The surface this nanobody covers on the bacterial toxin ParE1/3/4 is mostly helical, with a short strand along one edge, and it mixes hydrophobic side chains with charged ones.

Target sequence: MQVKWLKKALQNLDAEAEYIAEKDPAAARTVVQRIVNSISLLPETPTLGRPGRIPGTRELIVVDTRYIVPYRVRPRLRRIEILRIFHSSRRPPNRW

Starting nanobody: QVQLVESGGGLVQAGDSLRLSCAASGLTDDILAMGWFRQAPGREREFVASILAGGSYTYGTDSVKGRFAISRDNAKNTMYLQMNSLKPEDTAVYYCAARDISSSTEEYDYWGQGTQVTVSS

This is the structural model for those sequences.
């Protein structure tokens, strides 16, 4: 099963890494590695994340960080789509 | 197919600058990051700097911080390493590398052939 990051998710990762690095460059590298490593588990375990706030999506909680990764499983396409990356301290939106 | 070709290496004196280029072809939306590594004779290959696919976040190892700058020109599919205040200990073969977004490892998946940088005192 293949992982595909949407352009917005790549932009989110880049922006979050840059934000962290302004305050703690070493932490930025660690957080990036943890997010990417957690996402890499999804091909073997697509249901690892919990059911998401938006129907048809799931949310992966990145261990030892405050980041959440909304994603979507496309079984017929054998694909997992990474939709966003966001910090859990943000207030939950009513809609994405 | 992803192919990476380095250029810009050469022989220079301590204190000089060089700009390495990495021309990339066959890049897909599946690339998460690109980076520079180097290998001196008799030593293990070591990480130098990386840039995420978004083009804003960069990270460089402590030994080159403040002297080397990584950048990427997406329109040209080219990554650069600007090397300033070069020292003899920077002498190495420099490799550009790319990491696939779907890779299950933290290792880089694609590698160039390398370009020699030699810094004399």

Every structure and every change in binding here comes from computation, and none has been checked by measurement. Residues are numbered sequentially along each chain, not by an antibody scheme.

In the starting model, the nanobody's Leu32 (CDR1) rests on the toxin's Trp5 and Val36, and its Ile101 (CDR3) on Trp5 and Leu10. From CDR2, Leu52 meets the toxin's Leu13, Ser56 and Tyr57 hydrogen-bond to its Asp14, and Tyr59 to its Arg29. Swaps are always in the nanobody, and each design is made from and compared with the parent sequence, the best one so far.

## Design 1: positions 52, 55 and 102

Does Leu52→Ile/Gly55→Ala/Ser102→Leu raise, lower or preserve binding?

Prediction: It lowers it sharply. In the parent, Leu52 lies against the toxin's Leu13, while Gly55 and Ser102 only graze its Asp14 and Val3. The variant has no reliable bound structure. Isoleucine branches closer to the backbone and may fit poorly, but any of the swaps could be responsible.

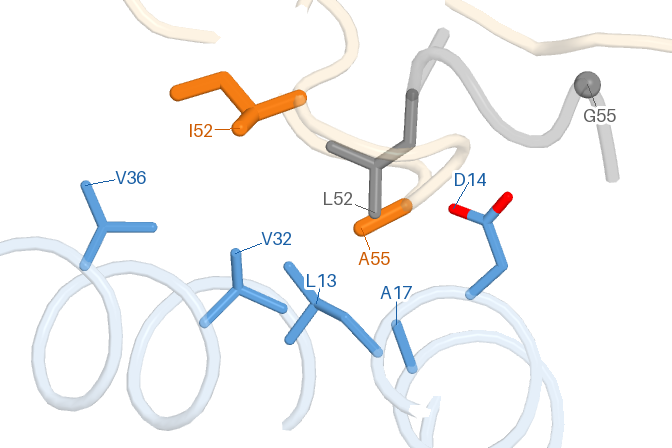
Leu52→Ile and Gly55→Ala near the toxin's Leu13 and Asp14, with old side chains in gray, new ones in orange and target residues in blue. Dashes in these pictures mark polar contacts in a single prediction; the discussion ignores those that don't recur across predictions.

## Design 2: positions 55 and 101

Is Gly55→Met/Ile101→Val harmful or helpful?

Prediction: Neither, apparently, so the parent stays. Met55 makes a backbone hydrogen bond to the toxin's Asp14, which glycine only brushed. The shorter Val101 keeps the toxin's Trp5 but loses Leu10, and the nanobody's Tyr59 drops its hydrogen bond to Arg29. Gains and losses may cancel.

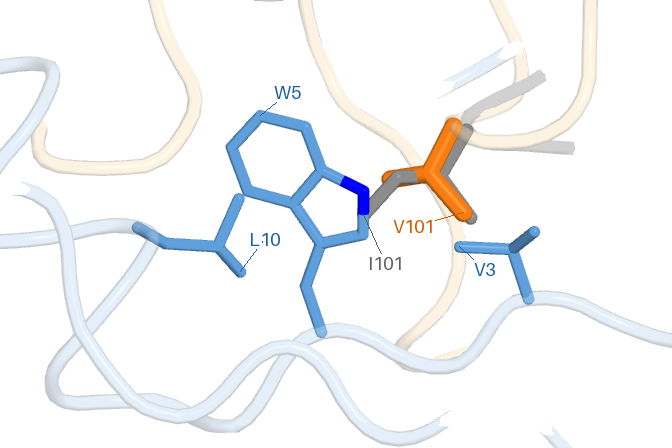
Ile101→Val beside the toxin's Val3, Trp5 and Leu10.

## Design 3: positions 52 and 55

Does Leu52→His/Gly55→Met damage the interface?

Prediction: Yes, binding likely suffers badly, and the complex cannot be modelled with confidence. Met55 was tolerated in the previous design, so suspicion falls on His52, a polar ring replacing the hydrophobic contact with the toxin's Leu13.

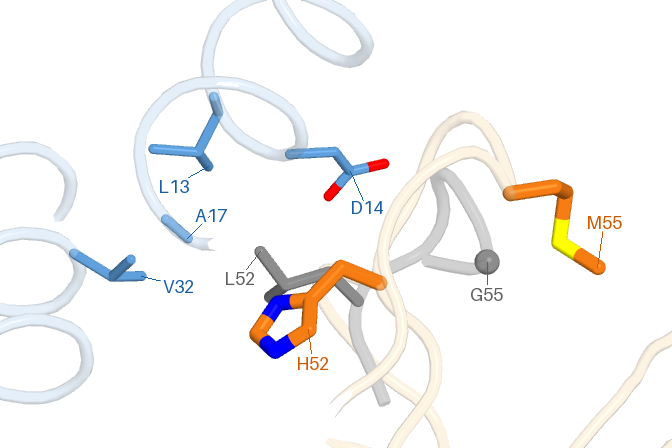
Leu52→His and Gly55→Met near the toxin's Leu13, Asp14, Ala17 and Val32.

## Design 4: positions 33 and 56

Any binding penalty from Ala33→Glu/Ser56→Asn?

Prediction: None; it's a bonus, and both swaps enter the parent sequence. Ala33 had no lasting contact, whereas Glu33 forms a salt bridge with the toxin's Arg29. Asn56 keeps serine's hydrogen bonds to Asp14, and the nanobody's Tyr59 loses its own to Arg29. The new charge pair is the likeliest source of the gain, though it is not tested alone.

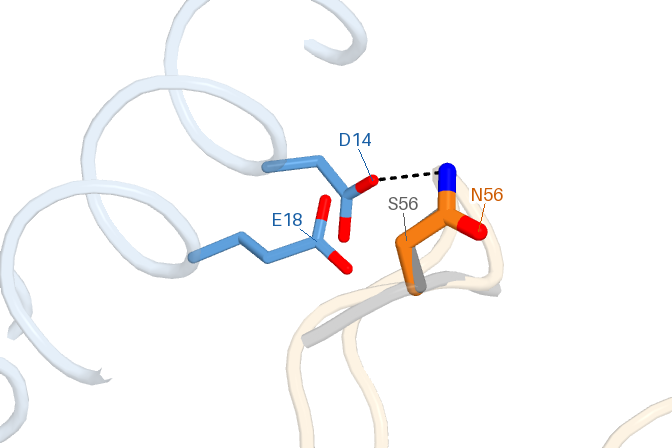
Ser56→Asn beside the toxin's Asp14 and Glu18.

## Design 5: positions 53 and 59

Will Ala53→Val/Tyr59→Ser raise, lower or preserve binding?

Prediction: It lowers it. Val53 settles against the toxin's Leu10, which alanine hardly reached, but Ser59 gives up tyrosine's packing on Arg29. Elsewhere, the nanobody's Leu32 leaves Trp5, its Asn56 gains packing on Asp14, and its Glu106 trades a hydrogen bond with Asn37 for contact with Gln33. Serine may be too short to reach the arginine, or valine may nudge the loops.

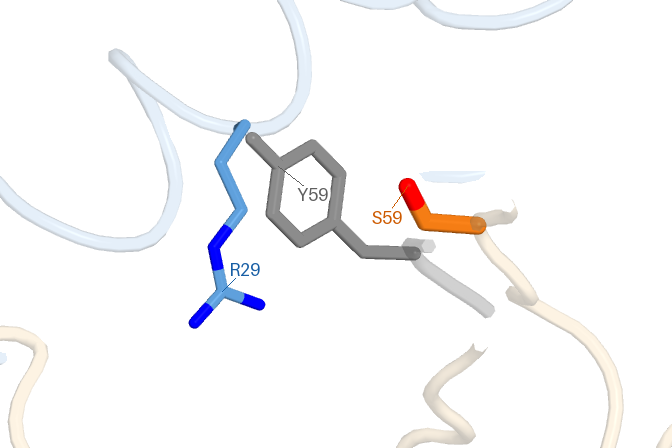
Tyr59→Ser beside the toxin's Arg29.

## Design 6: position 53

Does Ala53→Gly help or harm?

Prediction: It harms, apparently. Without its methyl group, position 53 loses a light touch on the toxin's Leu10, and the nanobody's Glu106 no longer hydrogen-bonds to Asn37. Glycine also frees the backbone, so a looser CDR2 may be part of the cost.

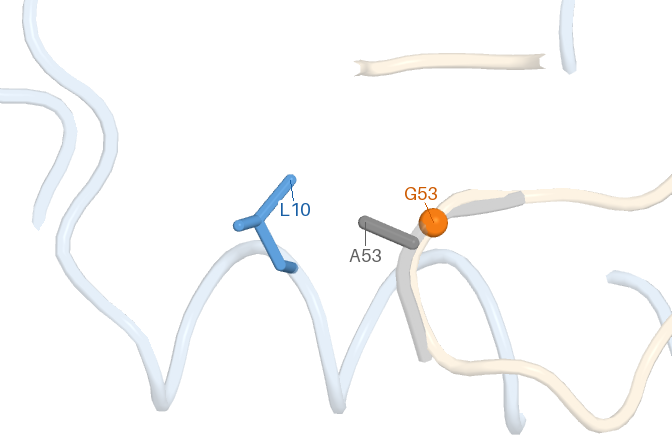
Ala53→Gly beside the toxin's Leu10.

## Design 7: position 104

Is the interface damaged by Ser104→Asp?

Prediction: Yes, binding likely suffers. Both residues only skim the toxin's Ser40, and the nanobody's Glu106 even gains a contact with Gln33. The contacts do not explain this loss.

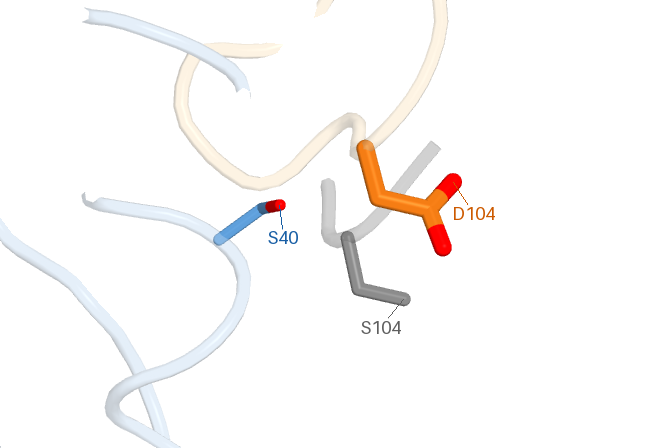
Ser104→Asp beside the toxin's Ser40.

## Design 8: positions 29 and 54

Is there a binding penalty for Asp29→Glu/Gly54→Arg?

Prediction: Yes, a heavy one, with no dependable placement on the toxin. In the parent, Asp29 sits at the fringe of the toxin's Lys4 and Leu10, and Gly54 at the fringe of Asp14. Arginine might seem a natural partner for that aspartate, but it may be too long for the space. The lengthened acid at 29 could also contribute.

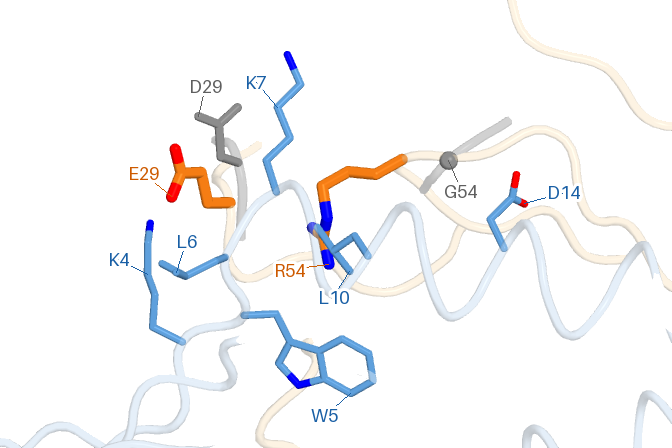
Asp29→Glu and Gly54→Arg, overlaid on the parent's pose, near the toxin's Lys4, Lys7, Leu10 and Asp14.

## Design 9: position 54

Does Gly54→Pro raise binding, lower it or leave it alone?

Prediction: It raises it, and Pro54 joins the parent sequence. Where glycine scarcely met the toxin's Asp14, the proline ring presses on both Leu10 and Asp14. The nanobody's Leu52 and Asn56 now pack against Asp14 too. Proline probably supplies a compact hydrophobic surface while stiffening the loop in a useful shape.

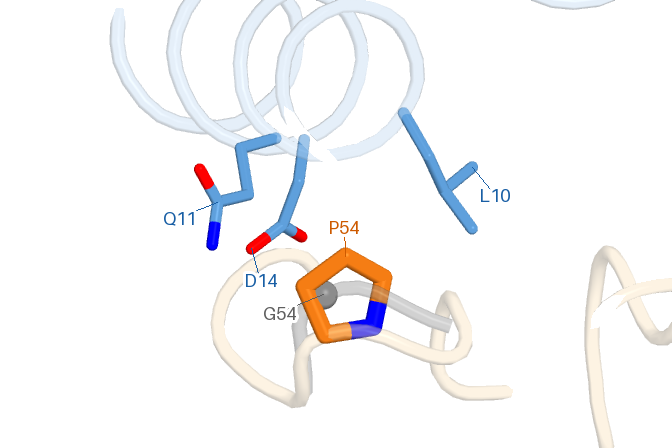
Gly54→Pro beside the toxin's Leu10, Gln11 and Asp14.

## Design 10: positions 52 and 54

Harmful or helpful: Leu52→Glu/Pro54→Thr?

Prediction: Very harmful, apparently, and no convincing complex emerges. The parent's Leu52 and Pro54 together cover the toxin's Leu10, Leu13 and Asp14. Glutamate would put a negative charge beside both a leucine and an aspartate, while threonine gives up proline's rigidity. Either could be costly.

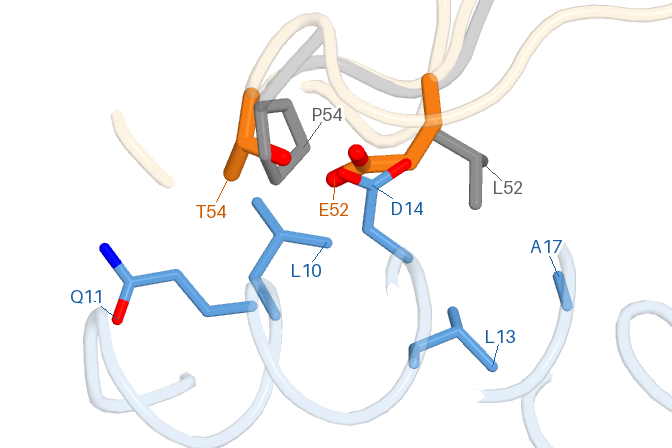
Leu52→Glu and Pro54→Thr, overlaid on the parent's pose, near the toxin's Leu10, Leu13 and Asp14.

## Design 11: positions 30 and 32

Would Asp30→Tyr/Leu32→Ile damage the interface?

Prediction: Yes, likely severely, leaving the binding geometry uncertain. The parent's Asp30 forms a salt bridge with the toxin's Lys4, which neutral tyrosine cannot reproduce. Leu32 leans on the toxin's Val36, and isoleucine changes the shape of that contact. The two effects cannot be separated here.

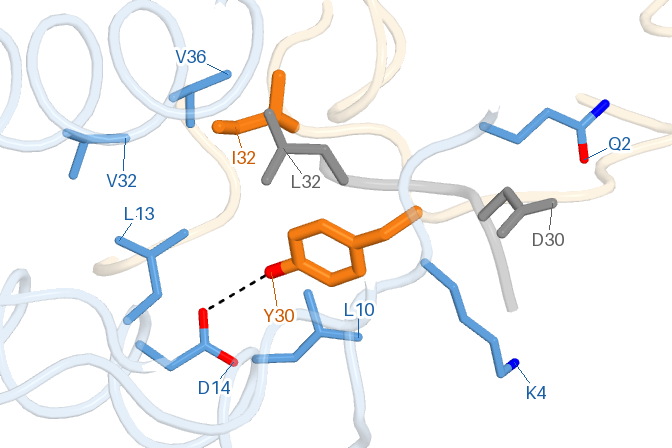
Asp30→Tyr and Leu32→Ile near the toxin's Lys4, Leu13 and Val36.

## Design 12: positions 32 and 101

Does Leu32→Gln/Ile101→Val carry a binding penalty?

Prediction: Yes, a large one, and the nanobody has no trustworthy pose. In the parent, Leu32 contacts the toxin's Val36 and Ile101 its Trp5. Val101 was tolerated in design 2, on an earlier parent, so the likelier cause is Gln32 bringing a polar amide to a hydrophobic patch.

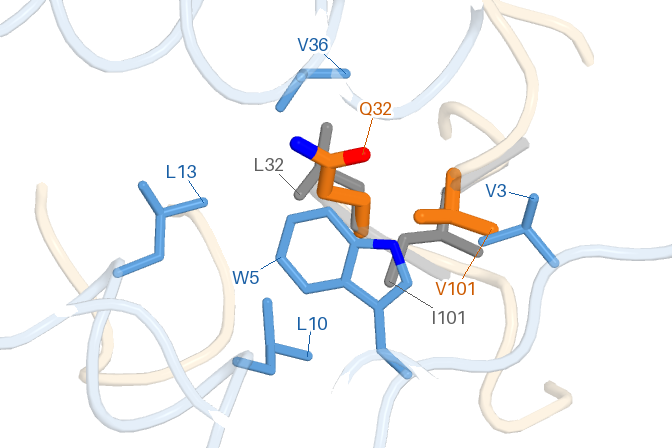
Leu32→Gln and Ile101→Val, overlaid on the parent's pose, near the toxin's Trp5, Leu10 and Val36.

## Design 13: positions 56 and 101

Is binding raised, lowered or preserved by Asn56→Ser/Ile101→Thr?

Prediction: Raised, and both swaps carry forward. Back to serine, position 56 keeps its hydrogen bonds to the toxin's Asp14, while its packing shifts from Asp14 to Glu18. Thr101, branched like isoleucine but smaller and more polar, still rests on Trp5. These modest changes do not reveal which swap matters.

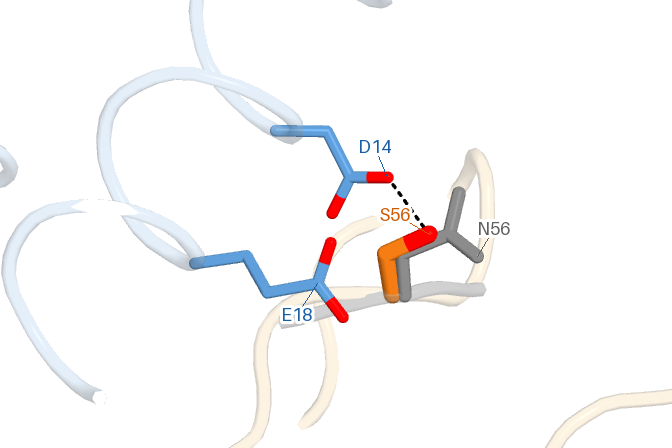
Asn56→Ser beside the toxin's Asp14 and Glu18.

## Design 14: position 28

Is Thr28→Val helpful or harmful?

Prediction: Neither, apparently, and the parent keeps threonine. This CDR1 position makes no persistent contact with the toxin before or after, so exchanging a hydroxyl for a methyl plausibly matters little.

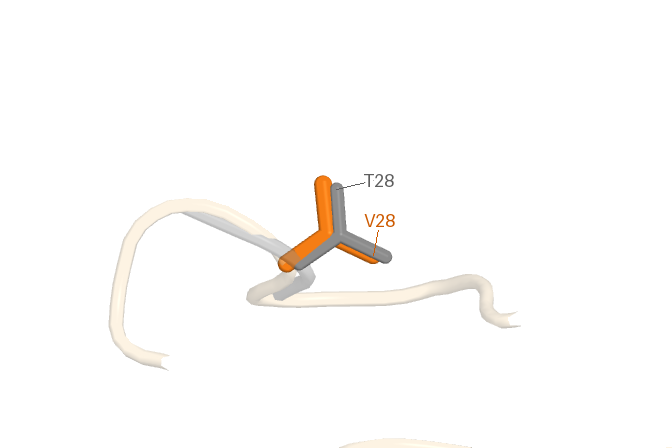
Thr28→Val, with no target residue close enough to be drawn.

## Design 15: position 52

Does the interface suffer from Leu52→Arg?

Prediction: Yes, binding likely falls steeply, and no bound arrangement is credible. Leu52 fits against the toxin's Leu13 and Asp14, and the chance to pair with that aspartate does not rescue arginine. With this swap tested alone, and isoleucine, histidine and glutamate all appearing in designs that fare as poorly, the site seems to need leucine's shape as well as its hydrophobicity.

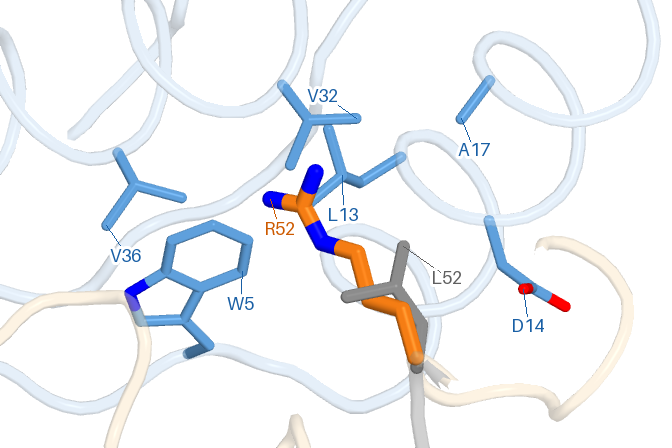
Leu52→Arg, overlaid on the parent's pose, near the toxin's Leu13, Asp14, Ala17 and Val32.

## Design 16: positions 58, 59 and 100

Any cost to binding from Thr58→Ser/Tyr59→Gln/Asp100→Leu?

Prediction: None; it's a gain, and all three swaps pass into the parent sequence. Gln59 lies along the toxin's Arg29 as tyrosine did, and positions 58 and 100 have no stable contact before or after. The contacts leave the gain unexplained, though an effect on loop shape is possible.

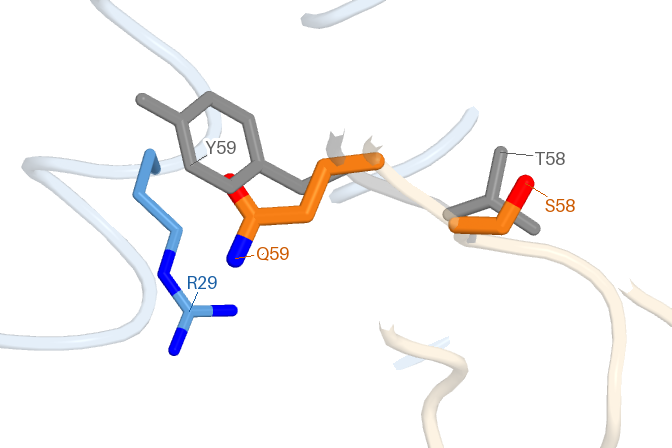
Thr58→Ser and Tyr59→Gln near the toxin's Arg29.

## Design 17: positions 53, 59 and 104

Does Ala53→Val/Gln59→Lys/Ser104→His raise, lower or preserve binding?

Prediction: It lowers it, so the parent stands. Val53 again packs more fully on the toxin's Leu10, and His104, like serine, only skims Ser40. Lys59 still lies along Arg29, but now sets one positive charge beside another. Arg29 loses its salt bridge with the nanobody's Glu33, and also its proximity to the like-charged Arg99. Repulsion from lysine may displace the toxin's arginine, though the other swaps could share the blame.

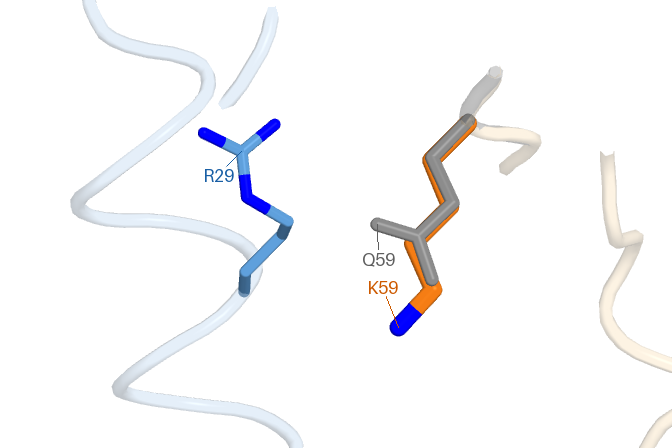
Gln59→Lys beside the toxin's Arg29.

## What the toxin asks of a binder

The best overall is design 16, which has a confidently modelled interface and is predicted to bind far better than the start. It carries Ala33→Glu/Gly54→Pro/Thr58→Ser/Tyr59→Gln/Asp100→Leu/Ile101→Thr.

Final nanobody: QVQLVESGGGLVQAGDSLRLSCAASGLTDDILEMGWFRQAPGREREFVASILAPGSYSQGTDSVKGRFAISRDNAKNTMYLQMNSLKPEDTAVYYCAARLTSSSTEEYDYWGQGTQVTVSS

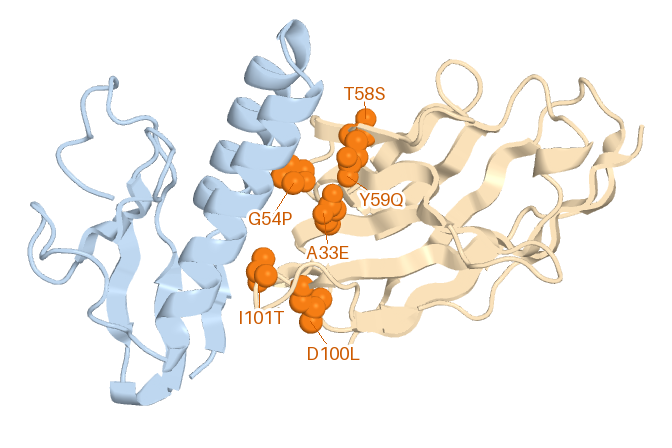
The whole final complex, with the toxin in pale blue, the nanobody in pale orange and side chains that differ from the start as orange spheres.

The predictions favor a close hydrophobic fit at the center: leucine at nanobody position 52 against the toxin's Leu13, leucine at 32 against Trp5 and Val36, and proline at 54 against Leu10 and Asp14. Alanine remains the best-supported choice at 53, and threonine suffices at 101 to cover Trp5.

Around that core, they favor matched polar groups. The nanobody's Ser56 and the backbone of its Tyr57 hydrogen-bond to Asp14, while Tyr57, never swapped, spreads over Ala17, Glu18, Ala21, Ala28 and Val32. Acids at nanobody positions 30 and 33 pair with the toxin's Lys4 and Arg29, and a long, neutral side chain at 59 lies along that arginine.

The predictions argue most directly against arginine at 52, glycine at 53 and aspartate at 104. Designs with combined swaps also suggest avoiding other replacements for either leucine, a bulky residue at 54, loss of the acid at 30, and a very short or positive side chain at 59.